# Fitting a nanobody to an Rrf2 family regulator

The surface this nanobody covers is mostly helical, with small alanines and glycines at its center and larger hydrophobic, polar and charged side chains around them. It belongs to an Rrf2 family transcriptional regulator from Planctomycetota.

Target sequence: MKDIVVDLIRRDTDYAFRFMAQLTGAYSGGGRLSARVLAKDNEVSYSLACKILQKLAGAGLVESTMGPKGGFRLAKNPETIEFKQIIEAVQGPVSVNKCLMGDYQCPLKGKCPAHPKMAVLQSQINGYLKKLTLQEFISGE

Starting nanobody: QVQLQESGGGLVQAGGSLRLSCAASGSIRGADFVTWYRQAPGKQREWVATMYRSGDIVYASSVEGRFTLSRDNAKNTVYLQMNSLKPEDTAVYYCNLLWRFVLYWGQGTQVTVSS

Modelled complex:
């Protein structure tokens, strides 16, 4: 029985990681892949792939070119692309709980015994997501 | 686990041809891409060409028109046909592939182009 599974990383963000990883293949040479190829290779609809790629483009992580040789490429070196940036582009910041979100007013303001521990956990998650680059994620340097 | 082995390197005169092979221990049909790099002594590793799962291929401008990638899925092998070789092509050639978010590298094969 799988009644409760909490996904810290949403499905669309998983697809974004796959697109970003695939785009590393010809980054050095300016190689591009169309949204249709990315969708097909990752078994997602063309419409969803386009939405995800537009979010990545809006965050400056990919760039697009129109035309028959057009498509998407990484906008910067995979060694400099943080996982945190990919996550935030697609789904927004990852937060351990609501008390750590900047726009949330915790009812226990200043008196919550869990807040300091959750803040440490949040900091460690943020640090890892910032430290882990796209290049490091694919383990090949 | 995927293991890669390059072969086909050697000594060739300028203007000559070589065909490099990158043989995989498992199916390359599932790989997101296969890439050739090269590294000359004292230089940074240089991207040469990438073949994606779709069959789309991208070449570095320095080799376009002279080098051709192809694959044989039955043999789990990618080939780099190198024509009109120049002394500047002298390097150790490496293949890698991306499979299930992990890059796997071969050990490299030496190509030496004499003038």
């Amino acid at each position: 029985m799988k009644d409760i599974v909490v996904d810290l990383i949403r499905r669309d963000t998983d697809y974004a990681f796959r697109f970003m990883a695939q785009l590393t293949g010809a980054y050095s040479g300016g190689g591009r892949l169309s949204a249709r190829v990315l969708a097909k290779d990752n078994e997602v609809s063309y419409s969803l792939a386009c939405k995800i790629l537009q979010k990545l483009a809006g965050a400056g992580l990919v760039e697009s070119t129109m035309g028959p040789k057009g498509g998407f490429r990484l906008a910067k070196n995979p060694e400099t692309i943080e996982f945190k940036q990919i996550i935030e582009a697609v789904q927004g910041p990852v937060s351990v709980n609501k008390c750590l979100m900047g726009d949330y007013q915790c009812p226990l303001k200043g008196k919550c015994p869990a807040h300091p521990k959750m803040a440490v956990l949040q900091s460690q998650i943020n640090g890892y997501l910032k430290k882990l680059t796209l290049q490091e994620f694919i383990s090949g340097e | 686990q995927v293991q890669l082995q390059e072969s086909g390197g050697g000594l060739v005169q300028a203007g000559g041809s070589l065909r490099l092979s990158c043989a995989a221990s498992g199916s390359i049909r599932g790989a997101d891409f296969v890439t050739w790099y090269r590294q000359a002594p004292g230089k940074q590793r240089e991207w040469v060409a990438t073949m994606y799962r779709s069959g789309d291929i991208v070449y570095a401008s320095s080799v376009e028109g002279r080098f051709t990638l192809s694959r044989d899925n039955a043999k789990n092998t990618v080939y780099l046909q190198m024509n009109s070789l120049k002394p500047e092509d002298t390097a150790v050639y490496y293949c890698n592939l991306l499979w299930r978010f992990v890059l796997y590298w071969g050990q490299g094969t030496q190509v030496t182009v004499s003038s």

Every structure here is computed, and each effect on binding is judged from a model's assessment of the interface rather than measured. Residues are numbered sequentially along each chain, not by an antibody scheme. Each candidate makes its swaps in the parent, the best nanobody so far.

## Tyr52 to Trp and Val102 to Trp

Tyr52, in CDR2, lies against target Gly25, Ala26 and Leu33 and hydrogen-bonds to the Ala26 backbone. Val102, in CDR3, grazes target Ile138. Does swapping both for tryptophan make the binder stickier?

Result: No, it is predicted to be far less sticky, and the parent stays. No reliable bound arrangement emerges. An indole may be too bulky at position 52, though either swap could be responsible.

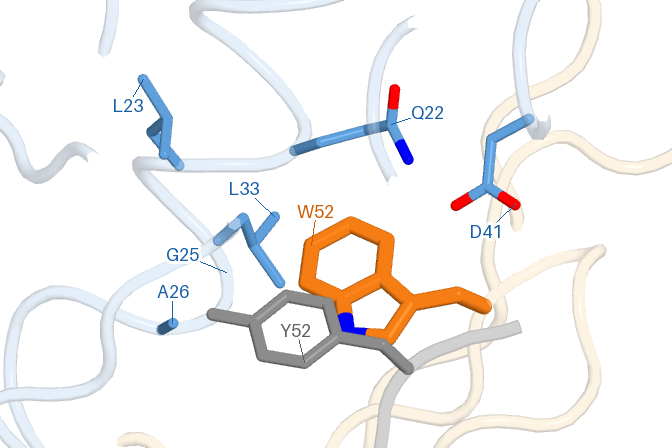
Tyr52 to Trp near target Gly25, Ala26 and Leu33, with the old side chain gray, the new one orange and target residues blue. In every panel, a dashed line is a polar contact in that particular model; the description keeps to bonds found in a majority of the models.

## Phe33 to Tyr and Val102 to Arg

Phe33, in CDR1, rests on target Gln22 and Gly25, while Val102 only brushes the surface. Do tyrosine and arginine in their places damage binding?

Result: They don't; predicted binding improves, and this candidate becomes the parent. Tyr33 keeps the ring's contacts and adds packing and a hydrogen bond with target Thr24. Arg102 merely skims target Ile138 and Gly140. The new hydroxyl may help, but its effect is not isolated.

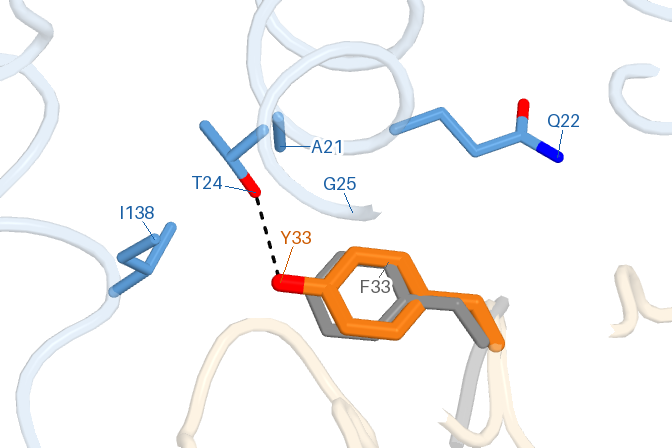
Phe33 to Tyr beside target Gln22, Thr24 and Gly25.

## Asp32 to Ser and Asp56 to Val

Asp32, in CDR1, lightly touches target Gln22. Asp56, in CDR2, meets target Val37 and forms a salt bridge with target Lys40. Do serine and valine here leave affinity intact?

Result: No, predicted affinity actually increases, and both swaps carry forward. Ser32 grazes target Gln22, Val56 grazes target Leu33 and Val37, and binder Arg53 gains a salt bridge with target Glu43. Shedding two negative charges may suit this acidic edge of the site.

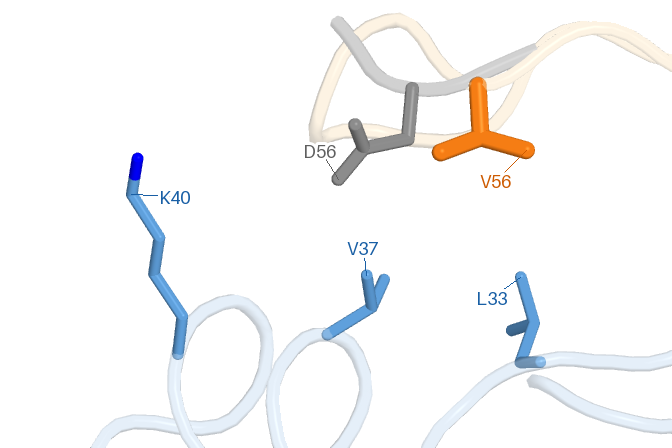
Asp56 to Val with target Leu33, Val37 and Lys40.

## Tyr33 to Phe and Arg102 to Val

Tyr33 hydrogen-bonds to target Thr24, and Arg102 now leans on target Gly140. Is a candidate that restores phenylalanine and valine a stronger binder than the parent?

Result: No, it is computed to be about equivalent, so the parent stays. Phe33 covers target Gln22, Thr24 and Gly25 without the hydrogen bond. Binder Tyr52 and Val58 gain contact with target Ala26, and binder Phe101 with target Phe17, which may compensate.

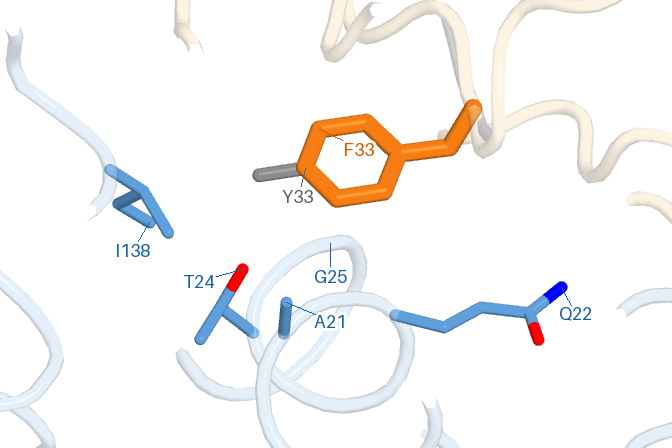
Tyr33 to Phe near target Gln22, Thr24 and Gly25.

## Val58 to Gly and Leu103 to Ala

Val58, in CDR2, just reaches target Ala26 and Gly31. Leu103, in CDR3, nestles against target Ile138, and their backbones share a hydrogen bond. Is trimming them to glycine and alanine likely to be harmful?

Result: Yes, the predicted harm is large, and neither swap is kept. Gly58 has no lasting contact, and Ala103 retains only the backbone bond. Despite a new contact at binder Tyr52, Tyr33 loses its packing against target Thr24 and Phe101 against target Ala21. Burying less surface is a plausible cause.

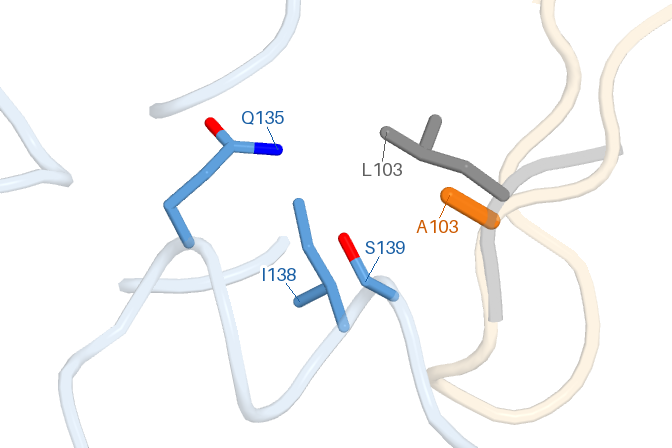
Leu103 to Ala with target Gln135, Ile138 and Ser139.

## Tyr33 to Met and Leu98 to Phe

Tyr33 covers target Gln22, Thr24 and Gly25, while Leu98, in CDR3, spans target Ala21 and Ile138. Do methionine and phenylalanine make the binder stickier?

Result: No, it is modelled as much less sticky, and the parent stands. The candidate cannot be placed on the target with confidence. Losing the ring at 33, crowding at 98, or both may spoil the fit.

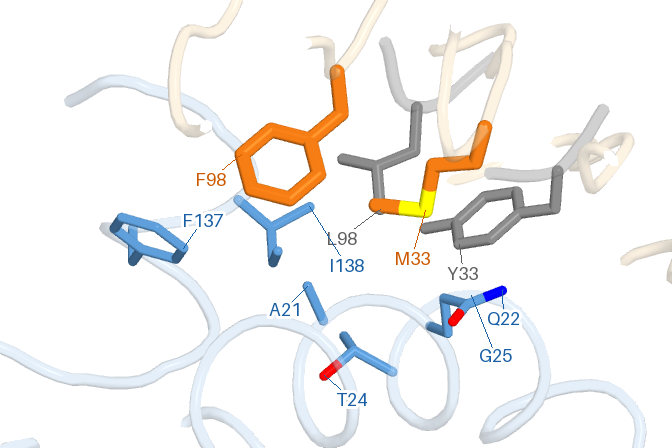
Tyr33 to Met and Leu98 to Phe among target Ala21, Gln22, Thr24 and Ile138.

## Arg29 to Glu and Phe101 to Leu

Arg29, in CDR1, has no persistent contact with the target. Phe101, in CDR3, sits against target Arg18, Ala21 and Phe137. Do glutamate and leucine here damage binding?

Result: They don't; computed binding improves, making this the new parent. Glu29 also stays clear, and Leu101 holds target Arg18 and Phe137. Binder Thr50, Tyr52 and Val58 all gain contact with target Ala26. A smaller residue at 101 may let CDR2 settle closer, though the charge reversal could also contribute.

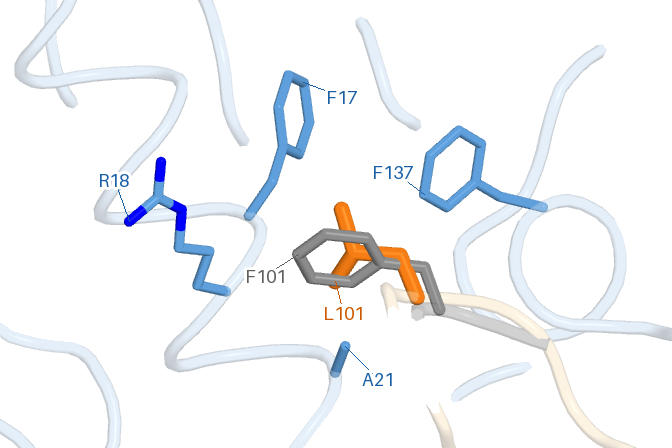
Phe101 to Leu beside target Arg18, Ala21 and Phe137.

## Thr50 to Asn and Tyr52 to Phe

In CDR2, Thr50 and Tyr52 lie over target Gly25 and Ala26, hydrogen-bonding to their respective backbones. Tyr52 also meets target Gln22 and Leu33. Do asparagine and phenylalanine leave affinity intact?

Result: No, predicted affinity drops, and the swaps are discarded. Asn50 keeps its hydrogen bond but loses its packing, while Phe52 keeps most of its packing but loses its bond. Binder Trp47, Val56 and Val58 also shed contacts, suggesting that this whole face loosens.

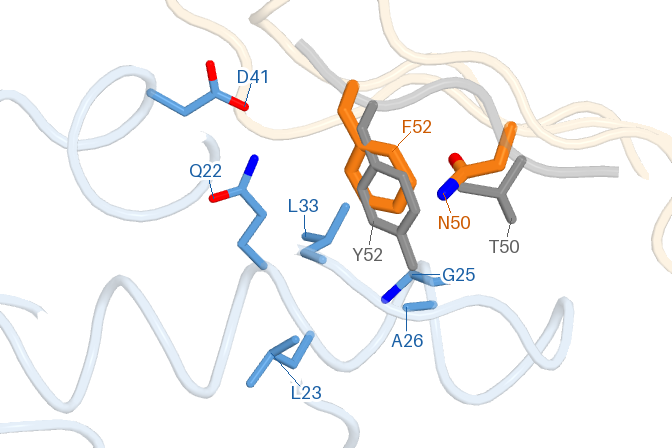
Thr50 to Asn and Tyr52 to Phe near target Gly25, Ala26 and Leu33.

## Leu98 to Phe and Leu101 to Ile

Leu98 touches target Ala21 and Ile138, and Leu101 touches target Arg18 and Phe137. Is a candidate with phenylalanine and isoleucine there stronger than the parent?

Result: No, it is predicted to be far weaker and is set aside. No convincing complex forms in the model. Both candidates carrying Phe98 fare this way, hinting that the ring does not fit, although it is never tested alone.

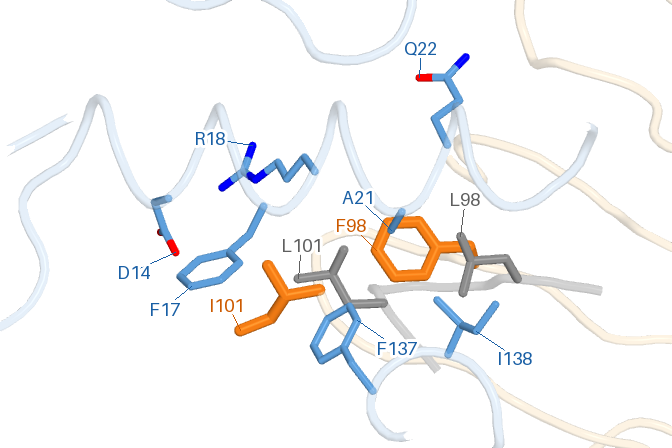
Leu98 to Phe and Leu101 to Ile with target Arg18, Ala21, Phe137 and Ile138.

## Tyr33 to Lys and Arg53 to Val

Tyr33 lies on the target helix around Thr24. Arg53, in CDR2, rests against target Asp41 and hydrogen-bonds to its backbone. Are lysine and valine here likely to be harmful?

Result: Yes, they are expected to be very harmful, so the parent remains. The binder's position becomes uncertain. Lysine lacks a flat ring and valine lacks arginine's reach and hydrogen-bond donors, so two footholds may disappear together.

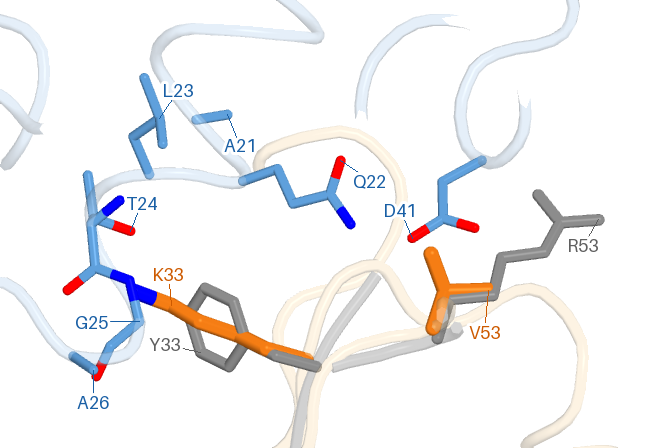
Tyr33 to Lys and Arg53 to Val, laid onto the parent's pose, with target Gln22, Thr24, Gly25 and Asp41.

## Tyr33 to Phe and Arg102 to Leu

Tyr33 hydrogen-bonds to target Thr24, and Arg102 contacts target Gly140. Do phenylalanine and leucine make the binder stickier?

Result: No, it is computed to be far less sticky, and neither swap survives. Phe33 keeps target Gln22 and Gly25 but loses Thr24, while Leu102 only brushes the target's C-terminal end. Binder Ser32 and Thr50 lose contacts too. Since Phe33 is tolerated in an earlier candidate, the cause may be Leu102 or the changed parent.

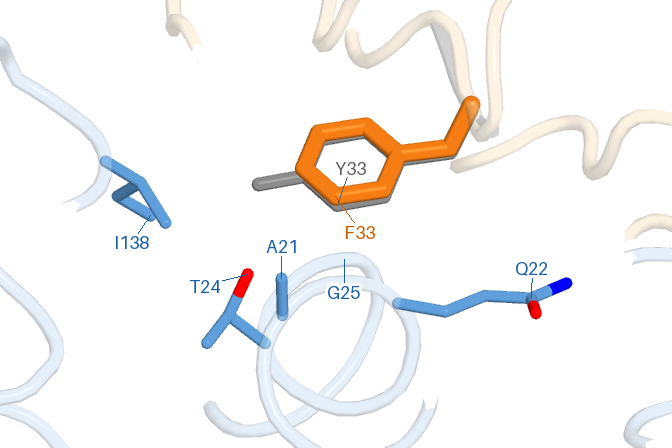
Tyr33 to Phe alongside target Gln22, Thr24 and Gly25.

## Tyr33 to Leu and Leu103 to Arg

Tyr33 spreads over target Gln22, Thr24 and Gly25, and Leu103 holds target Ile138 through both side chain and backbone. Do leucine at 33 and arginine at 103 damage binding?

Result: They do; modelled binding suffers badly, and the parent is retained. There is no dependable structure to supply contacts. A branched leucine may cover the helix less well than a flat ring, but Arg103 may share the blame.

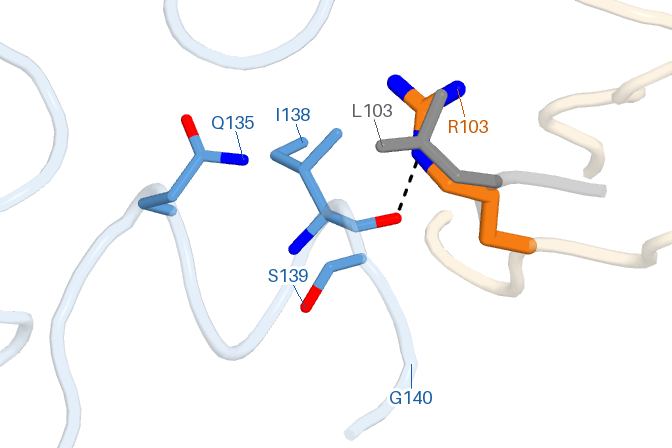
Leu103 to Arg near target Gln135, Ile138 and Gly140.

## Tyr33 to Trp and Thr35 to Val

Tyr33 sits on target Gln22, Thr24 and Gly25, while its CDR1 neighbor Thr35 just reaches that glycine. Do tryptophan and valine leave affinity intact?

Result: No, predicted affinity drops sharply, and the parent stays. The model finds no trustworthy placement. Tryptophan may be too large for this spot, and the loss of threonine's hydroxyl could also matter.

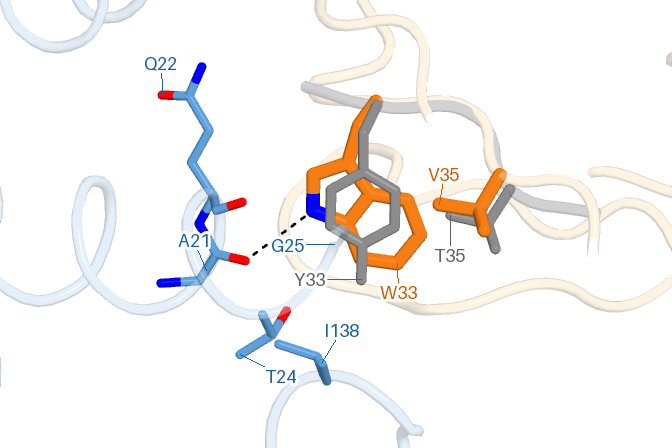
Tyr33 to Trp and Thr35 to Val with target Gln22, Thr24 and Gly25.

## Ser32 to Asn and Tyr52 to Ile

Ser32 now touches target Gln22 and hydrogen-bonds to it through the binder's backbone. Tyr52 contacts target Gln22, Gly25, Ala26 and Leu33. Is the candidate with asparagine and isoleucine stronger than the parent?

Result: No, it is expected to be much weaker and is dropped. Its bound geometry is unresolved. Every candidate replacing Tyr52 loses ground, which suggests tyrosine's shape suits this patch, though each carries a second swap.

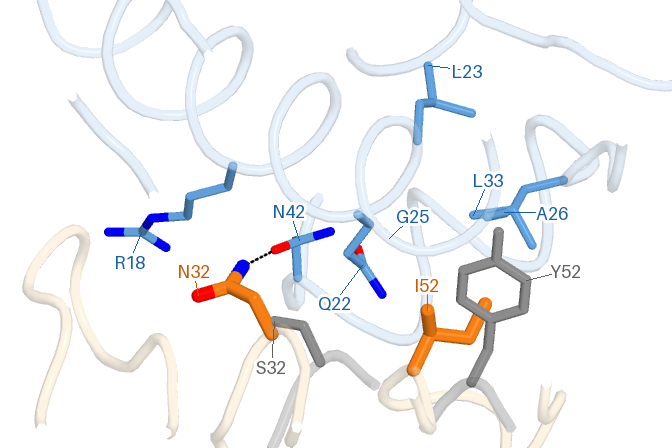
Ser32 to Asn and Tyr52 to Ile among target Gln22, Gly25, Ala26 and Leu33.

## Val58 to Leu and Leu103 to Gln

Val58 rests on target Ala26 and Gly31, and Leu103 lies against target Ile138. Are leucine at 58 and glutamine at 103 likely to be harmful?

Result: No, they are predicted to be beneficial, and both carry forward. Leu58 touches target Gly31. Gln103 preserves the packing and backbone bond with target Ile138 and adds a hydrogen bond to target Gln135. Binder Thr35 gains a bond to the target's Gly25 backbone, and binder Val56 settles against target Val37. These gains may outweigh contacts lost by binder Ser32, Trp47 and Thr50.

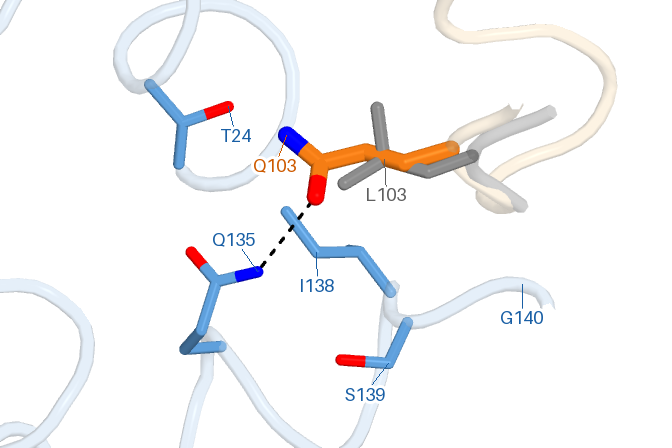
Leu103 to Gln beside target Thr24, Gln135 and Ile138.

## Thr35 to Val and Gln103 to Arg

Thr35 hydrogen-bonds to the backbone of target Gly25, and Gln103 engages target Gln135 and Ile138. Do valine and arginine make the binder stickier?

Result: No, it is predicted to be less sticky, so the parent holds. Val35 touches target Gly25 without the hydrogen bond. Arg103 keeps glutamine's contacts and adds a bond to target Thr24, while binder Tyr52 gains one to the target's Ala26 backbone. The contacts alone do not explain the decline; losing the hydroxyl or confining a charge may be costly.

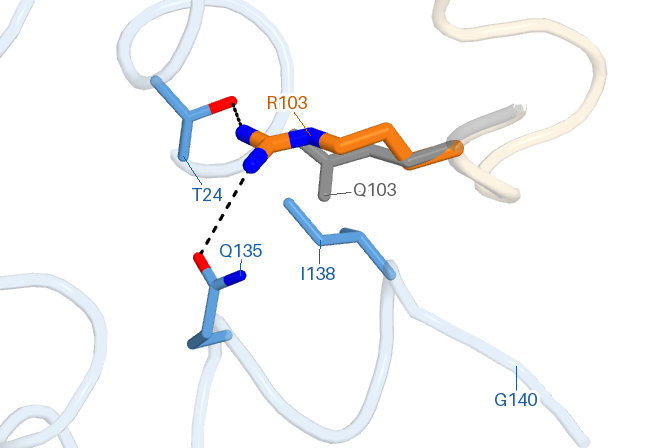
Gln103 to Arg with target Thr24, Gln135 and Ile138.

## What does this target want from a binder?

The best design overall is the candidate that introduces Leu58 and Gln103: QVQLQESGGGLVQAGGSLRLSCAASGSIEGASYVTWYRQAPGKQREWVATMYRSGVILYASSVEGRFTLSRDNAKNTVYLQMNSLKPEDTAVYYCNLLWRLRQYWGQGTQVTVSS

It carries Arg29 to Glu, Asp32 to Ser, Phe33 to Tyr, Asp56 to Val, Val58 to Leu, Phe101 to Leu, Val102 to Arg and Leu103 to Gln. Its interface is modelled with confidence, and its predicted binding is far better than that of the starting nanobody.

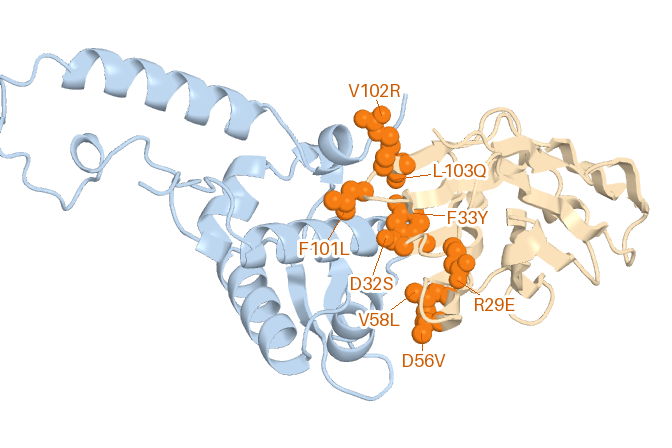
The whole final complex, with the target pale blue, the binder pale orange and side chains that differ from the start as orange spheres.

Because the swaps come in pairs, preferences at single positions are inferences. Around target Gly25, the predictions favor flat rings and small hydrogen-bond donors: tyrosines at binder positions 33 and 52, and threonines at 35 and 50 that reach the exposed backbone. Framework Trp47, never varied, covers target Ala26 and Gly29.

In CDR3, they favor leucines at 98 and 101 against target Arg18, Ala21, Phe137 and Ile138. Binder position 103 appears to need enough side chain to cover target Ile138, and glutamine also reaches target Gln135. Near target Asp41 and Glu43, the favored binder keeps Arg53 and Ser54 as polar partners, and it has neutral residues in place of aspartates at 32 and 56.

The predictions disfavor candidates with tryptophan or a nonaromatic residue at binder positions 33 or 52, phenylalanine at 98, valine at 35, arginine at 103, or side chains trimmed at both 58 and 103. Overall, they favor a close fit with well-placed hydrogen bonds over added bulk.